# Interface mutations in a minibinder against immunity protein Imm1

The target was immunity protein Imm1 from Streptomyces.

Target sequence: MSKPLPHDPYIEAVVDALTAAGLEPTKAWTSDTELDRYRDDDLYGLACMLDAYLTWEDDHPALNTEKYPQGIALIWDHPAEEWQWAARKDNGHLIQDPEFLPNLGRYSDPAAVVDTVRALLAGEPLSEGHAPYWHLAGSVRAAVDAWAAGETTE

Starting binder sequence: GEEEEKKVLSEELILKVQTIHAFLKRLMRKLYKLMALGGAKRIRRIMRKAIGLFLKRMLRIIEKYPEFPEVIELIKEVVKEQLEENKDILQ

A model of the two together, with the target as the first chain:
Amino acid sequence: MSKPLPHDPYIEAVVDALTAAGLEPTKAWTSDTELDRYRDDDLYGLACMLDAYLTWEDDHPALNTEKYPQGIALIWDHPAEEWQWAARKDNGHLIQDPEFLPNLGRYSDPAAVVDTVRALLAGEPLSEGHAPYWHLAGSVRAAVDAWAAGETTE
Amino acid sequence: GEEEEKKVLSEELILKVQTIHAFLKRLMRKLYKLMALGGAKRIRRIMRKAIGLFLKRMLRIIEKYPEFPEVIELIKEVVKEQLEENKDILQ
Repeated sequence: MSKPLPHDPYIEAVVDALTAAGLEPTKAWTSDTELDRYRDDDLYGLACMLDAYLTWEDDHPALNTEKYPQGIALIWDHPAEEWQWAARKDNGHLIQDPEFLPNLGRYSDPAAVVDTVRALLAGEPLSEGHAPYWHLAGSVRAAVDAWAAGETTE
Repeated sequence: GEEEEKKVLSEELILKVQTIHAFLKRLMRKLYKLMALGGAKRIRRIMRKAIGLFLKRMLRIIEKYPEFPEVIELIKEVVKEQLEENKDILQ
């Protein structure tokens, strides 16, 4: 629907893995903040303005509705080094600031994201270990870095 | 139709604003801790740039989506909060 973004292949791989595991998000989308990426050299690395959002809403069959009556959101924001999550309110807002998932780095293997999401939705304890990188993390990182530097055309 | 699409977009924008705000707060907490360990002048410069980026991100959302009053009110709230919280850095 939106213009292709350089992190789309990674987020699509994550959504595909979730779907294959019976954990298809209710909604999933990627975006940027629409800032001029050529002008933000003062905060290099912190200023790459790519994000993604996955939500599991109150009708999802894997959701523990006693714990999360309005579902949860999973958040990928490039400047953050780790995936984030929070429970949702009935208006779609987050109950509180997202918590970081220290086991899931920026390009963690989609299978590890699946394991973490399964535990979150069930209200179970999360893994404390660091997940391996996705096998194509290098290529996506290169594409994201080039996009952030203004080297790719849309 | 169009009202449903606008409601969906409004919810998506709210989530983005909350996420940007939460990231700034976490970043600032880390920077305040580093400043206590030394290098305060360099750390303060980074803090001011981080707040500046936060403001730029919020302004771009308002510019692109001026017809979303709930989004604009949230942005005003979080901007006010962060300007007050960090006013010593911004002097």

All structures and binding outcomes described here were computed predictions, and none was measured experimentally.

## Binder helix 1 and the target's strands

The predicted effect of the binder mutation L15V on binding was strongly unfavorable. In the starting design, L15 on helix 1 rested against target W29, Y53 and L94, whereas the valine variant could not be placed reliably on the target. Valine is shorter than leucine and less suited to a helix, so it may have left this hydrophobic patch poorly filled. The starting design remained the current lead.

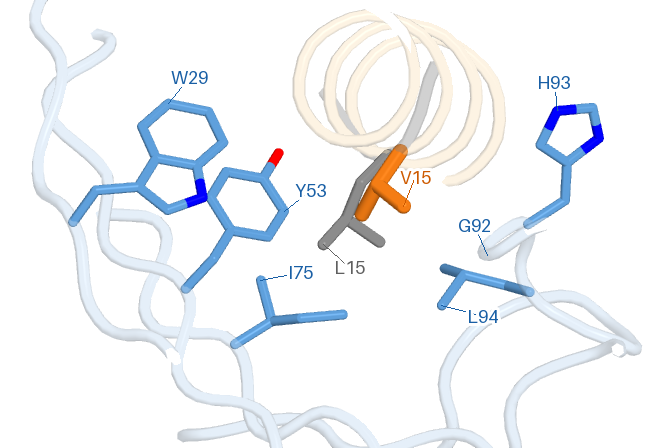
Binder mutation L15V near target W29, Y53, I75 and L94, with the old side chain in gray, the new one in orange and target residues in blue. Throughout, dashed lines are the polar contacts of just the one model drawn; only those that persist from model to model count as bonds in the text.

V8D in the binder was expected to raise affinity for the target. V8, early in helix 1, had only grazed target K27, while the aspartate formed a salt bridge with it. Replacing a marginal nonpolar contact with a complementary charge probably accounted for the gain. This variant became the current lead.

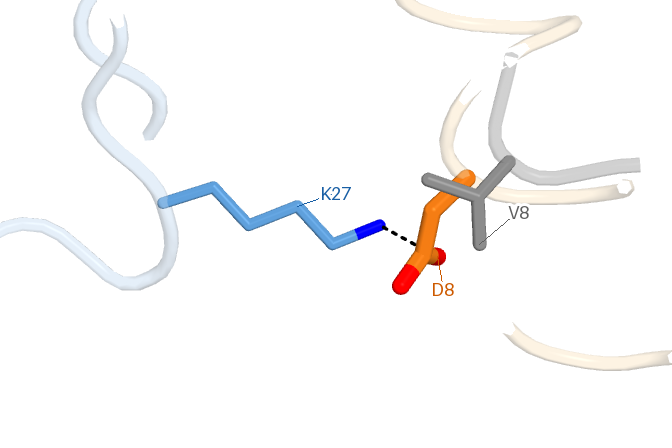
Binder mutation V8D beside target K27.

## Binder helix 2 and the polar contacts of helix 1

The computed verdict on L53K was greatly reduced binding. L53, on binder helix 2, had lightly brushed target L46 and A47. The lysine instead lay against target D36 and L43 and formed a salt bridge with D41, while binder R60 lost its packing against target L35. The new charge pair apparently could not compensate for disturbing the fit of helix 2 on a nonpolar surface, and the mutation was dropped.

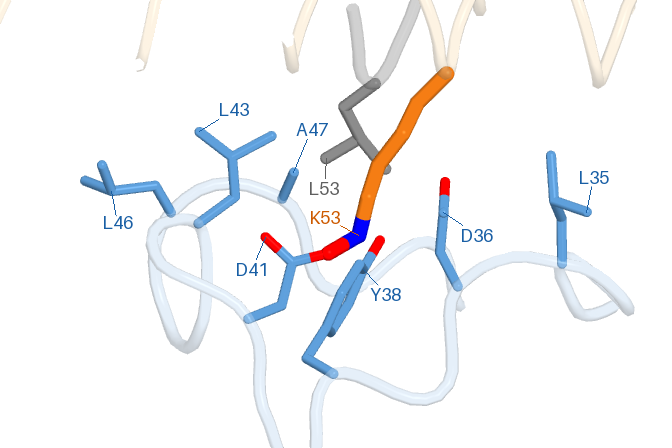
Binder mutation L53K among target L35, D36, D41, L43, L46 and A47.

Relative to the current lead, R26K was predicted to disfavor complex formation. R26, on binder helix 1, had hydrogen-bonded to target Q84 and the backbone of P98 while leaning on F100. Lysine kept only the F100 contact, although binder L15 gained one with target A73. Arginine's broad guanidinium group can donate hydrogen bonds to separate partners, an arrangement the shorter lysine seemed unable to reproduce. R26 was retained.

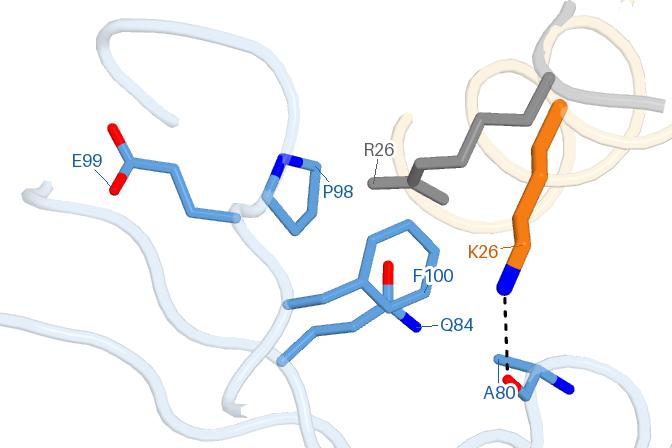
Binder mutation R26K with target Q84, P98 and F100.

Put simply, Q18L and R42G together made the modelled binder hold the target far less tightly. Q18, on helix 1, had packed against target H93 and L94 and hydrogen-bonded to the L94 backbone, and R42, on helix 2, had formed a salt bridge with target D42. No dependable bound arrangement emerged for the variant. Leucine cannot supply that hydrogen bond, and glycine removes the charge and tends to loosen helices, so either mutation could have contributed. Neither was kept.

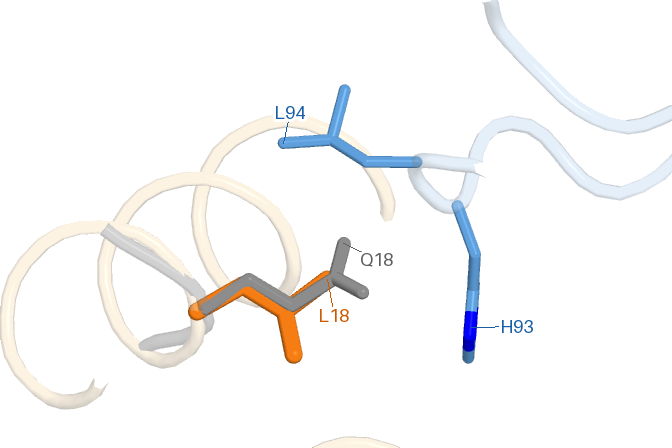
Binder mutation Q18L near target H93 and L94, with the variant superimposed on the earlier design's pose.

For Q18K alone, the predicted effect on binding was strongly unfavorable. The binder's placement on the target became uncertain, so no contacts could be assigned to the lysine. Glutamine's neutral amide may have matched the target's H93–L94 loop in a way that a longer, charged side chain could not. A specific need for glutamine would also fit the preceding variant, and Q18 stayed.

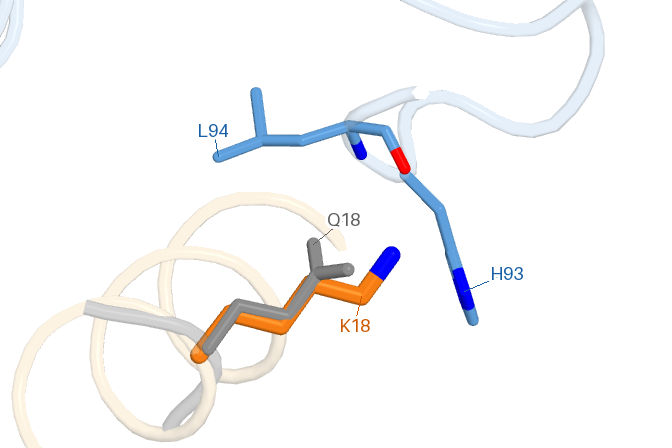
Binder mutation Q18K near target H93 and L94, overlaid on the earlier design's pose.

L53S in the binder was expected to lower affinity sharply. Leucine's light contact with target L46 and A47 gave way to a glancing one between serine and target L35. Binder K56 gained a salt bridge with target D36, while binder K49 lost one with target D42. Together with L53K, this suggested that position 53 needed a nonpolar side chain more than its sparse contacts implied. The current lead was unchanged.

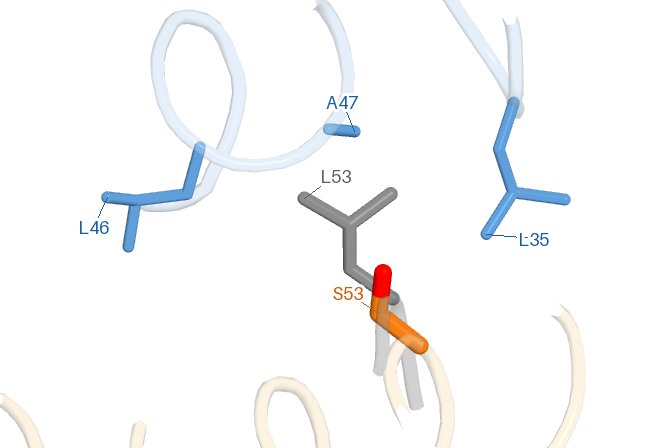
Binder mutation L53S with target L35, L46 and A47.

The computed verdict on K16Y combined with L53K was much weaker binding. K16, on binder helix 1, had formed a hydrogen bond with target S31 and a salt bridge with D51, while L53 had sat at the edge of target L46 and A47. The variant yielded no trustworthy model of the complex. Tyrosine cannot replace the lysine's charge, but L53K had already been very damaging alone, so the cost of K16Y could not be separated. Both were discarded.

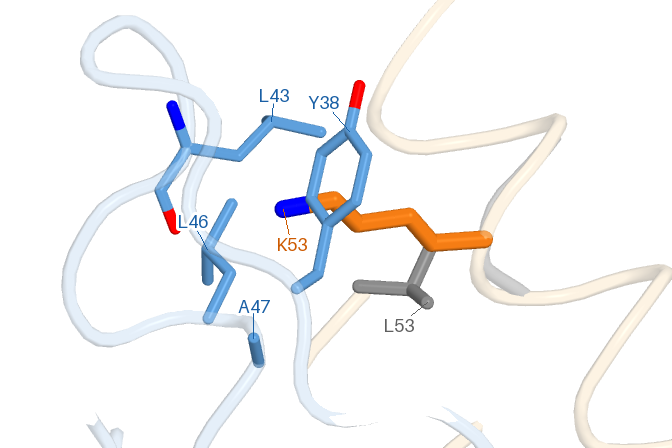
Binder mutation L53K near target Y38, L43, L46 and A47, with the variant placed on the earlier design's pose.

## The surface around target K27 and W29

Compared with the current lead, E12A appeared in the predictions to disfavor complex formation. Both glutamate and alanine at this helix 1 position touched target W29. Elsewhere, binder E70 gained a hydrogen bond to target H93, and binder R60 lost its packing against target L35. Alanine presumably covered less of the tryptophan ring, although the contacts did not establish this. The mutation was not carried forward.

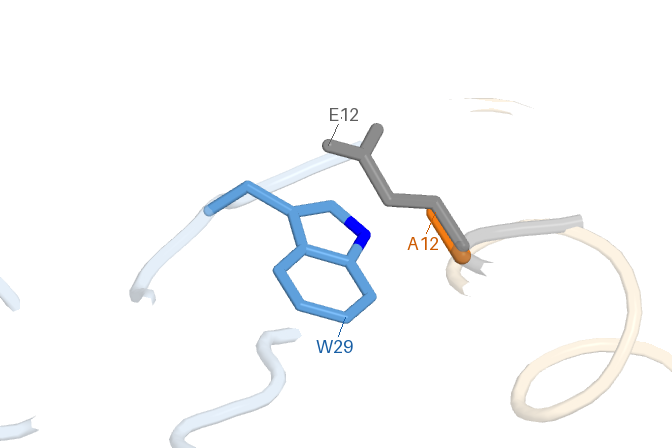
Binder mutation E12A beside target W29.

In short, D8Q together with I46M loosened the binder's predicted grip on the target. Q8 still lay against target K27, but a hydrogen bond replaced the salt bridge. On helix 2, I46 had rested on target D42, whereas M46 found no lasting partner. Binder F23 also lost its contact with target L46 and binder R45 its salt bridge with target D42, while binder E70 gained a hydrogen bond to target H93. Losing the charge at position 8 was a plausible cause, though this variant did not isolate it. Neither mutation was adopted.

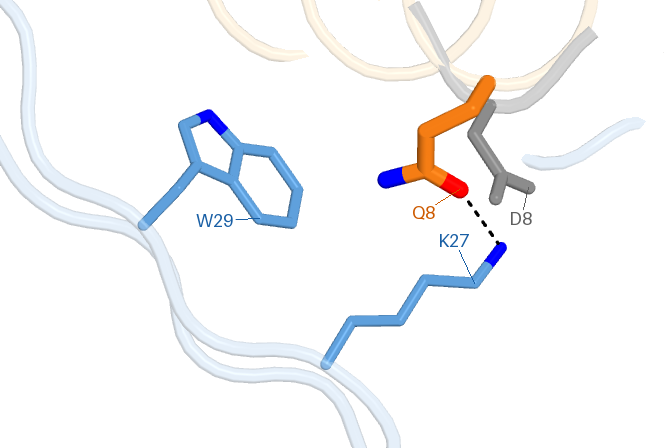
Binder mutation D8Q with target K27 and W29.

## The patch around target L35, L46 and M49

The joint effect of L27Q and L53M on binding was predicted to be unfavorable. L27, on binder helix 1, had packed against target L46, but glutamine made no persistent contact, and binder F23 also came away from L46. M53 engaged the target more fully than leucine had, reaching L35, L46, A47 and M49, and binder E70 gained a hydrogen bond to target H93. The loss of nonpolar packing from helix 1 may have outweighed these additions, but neither mutation was examined alone. The current lead stood.

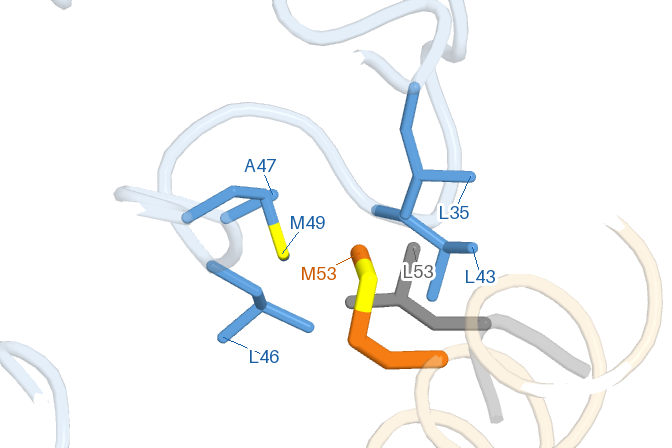
Binder mutation L53M among target L35, L46, A47 and M49.

R57I in the binder was expected to increase affinity for the target. R57, on helix 2, had lain against target M49, whereas isoleucine contacted target T33 and L46. New packing also appeared between binder F23 and target M49 and between binder L53 and target L35, and binder K16 gained a hydrogen bond to target T33. A compact hydrophobic residue probably suited this largely nonpolar patch better than a long, charged one and let its neighbors settle in. The variant, carrying V8D and R57I, became the current lead.

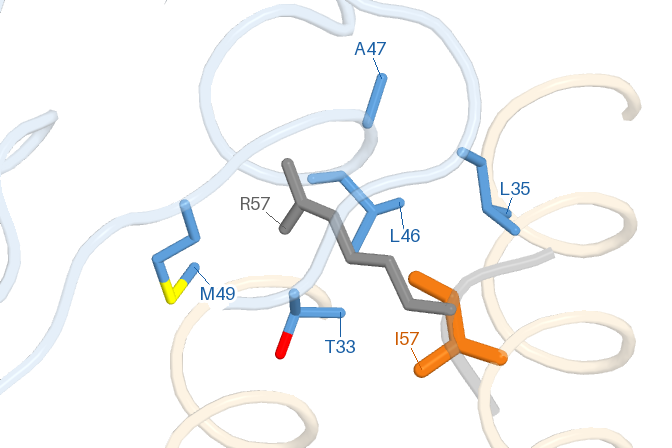
Binder mutation R57I with target T33, L35, L46 and M49.

## The flanks of the interface

The computed verdict on L34I was essentially unchanged binding. Neither side chain at this helix 1 position was in sustained contact with the target, which probably explained the tolerance. Binder R60 lost a hydrogen bond to the backbone of target E34 at no evident cost. The current lead kept L34.

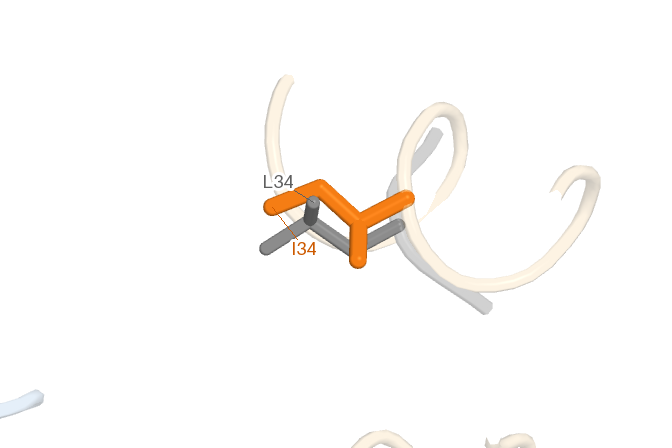
Binder mutation L34I, with no target residue near enough to be drawn.

Relative to the current lead, I46M alone was predicted to leave complex formation about the same. Methionine rested on target D42 as isoleucine had, so either nonpolar side chain seemed adequate at this helix 2 site. This pointed toward D8Q as the likelier liability in the earlier pair, although the binder had since acquired R57I. I46 was retained.

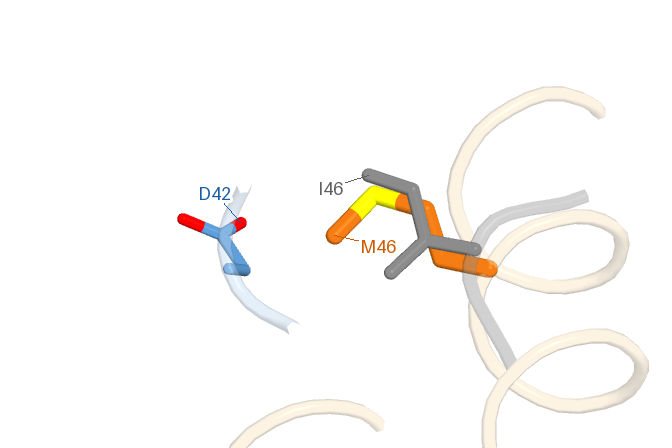
Binder mutation I46M beside target D42.

Put simply, E12F with K49R made the modelled binder stick to the target more tightly. Where E12 had touched only target W29, phenylalanine spread across W29, S31 and Y53. On helix 2, R49 exchanged the lysine's packing against target L43 for a salt bridge with D40. Binder D8 gained packing against target K27, and binder E11 against target W29 and R88, while binder K16 lost its hydrogen bond to target T33. Broader aromatic packing, the new charge pair or both could have produced the gain. Both mutations were carried forward.

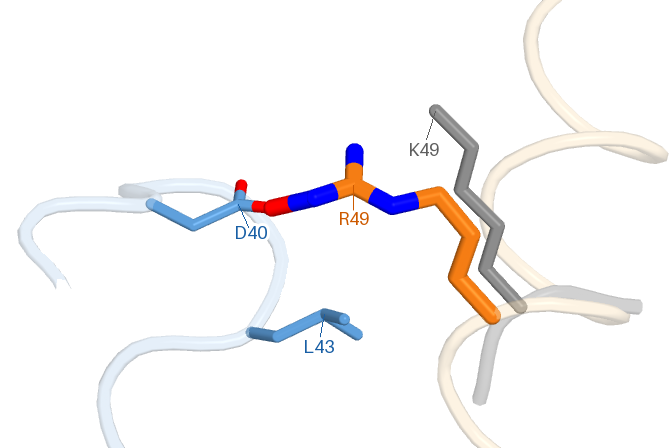
Binder mutation K49R with target D40 and L43.

## The interface as a whole

The best design overall combined V8D, E12F, K49R and R57I. It was predicted to bind far better than the starting design, and its interface was modelled with confidence.

Final binder sequence: GEEEEKKDLSEFLILKVQTIHAFLKRLMRKLYKLMALGGAKRIRRIMRRAIGLFLKIMLRIIEKYPEFPEVIELIKEVVKEQLEENKDILQ

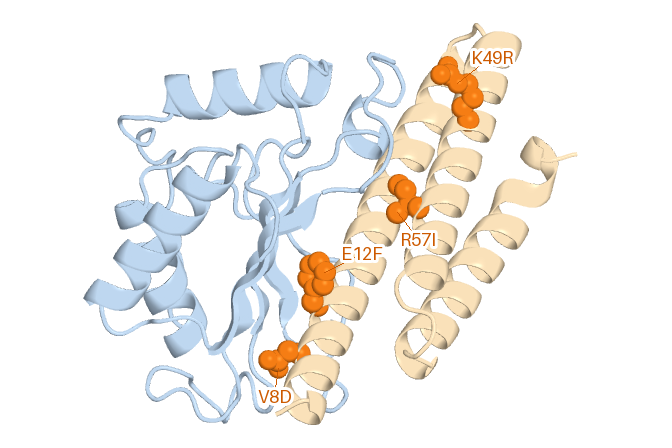
The final complex, with the target in pale blue, the binder in pale orange and the side chains that differ from the start as orange spheres.

On binder helix 1, the predictions favored substantial hydrophobic side chains over target W29, Y53 and L94, with leucine at position 15 and, in combination with R49, phenylalanine at 12. Around these they favored well-matched polar residues: aspartate at 8 opposite target K27, glutamine at 18 against the target's H93–L94 loop, and arginine at 26 near target Q84 and F100. Binder K16 paired with target D51 in the final model, although its contribution was never isolated.

On helix 2, the predictions favored nonpolar residues, leucine at 53 and isoleucine at 57, over target L35 and L46, with binder F23 and L27 covering the adjoining surface. Basic binder residues R49 and K64 met target D40 and E34 at the border of this patch, and binder positions 34 and 46 tolerated conservative changes. The predictions argued against shrinking binder residues 12 or 15, substituting lysine at 18 or 26, and placing a polar or charged residue at 53, even one that gained a salt bridge.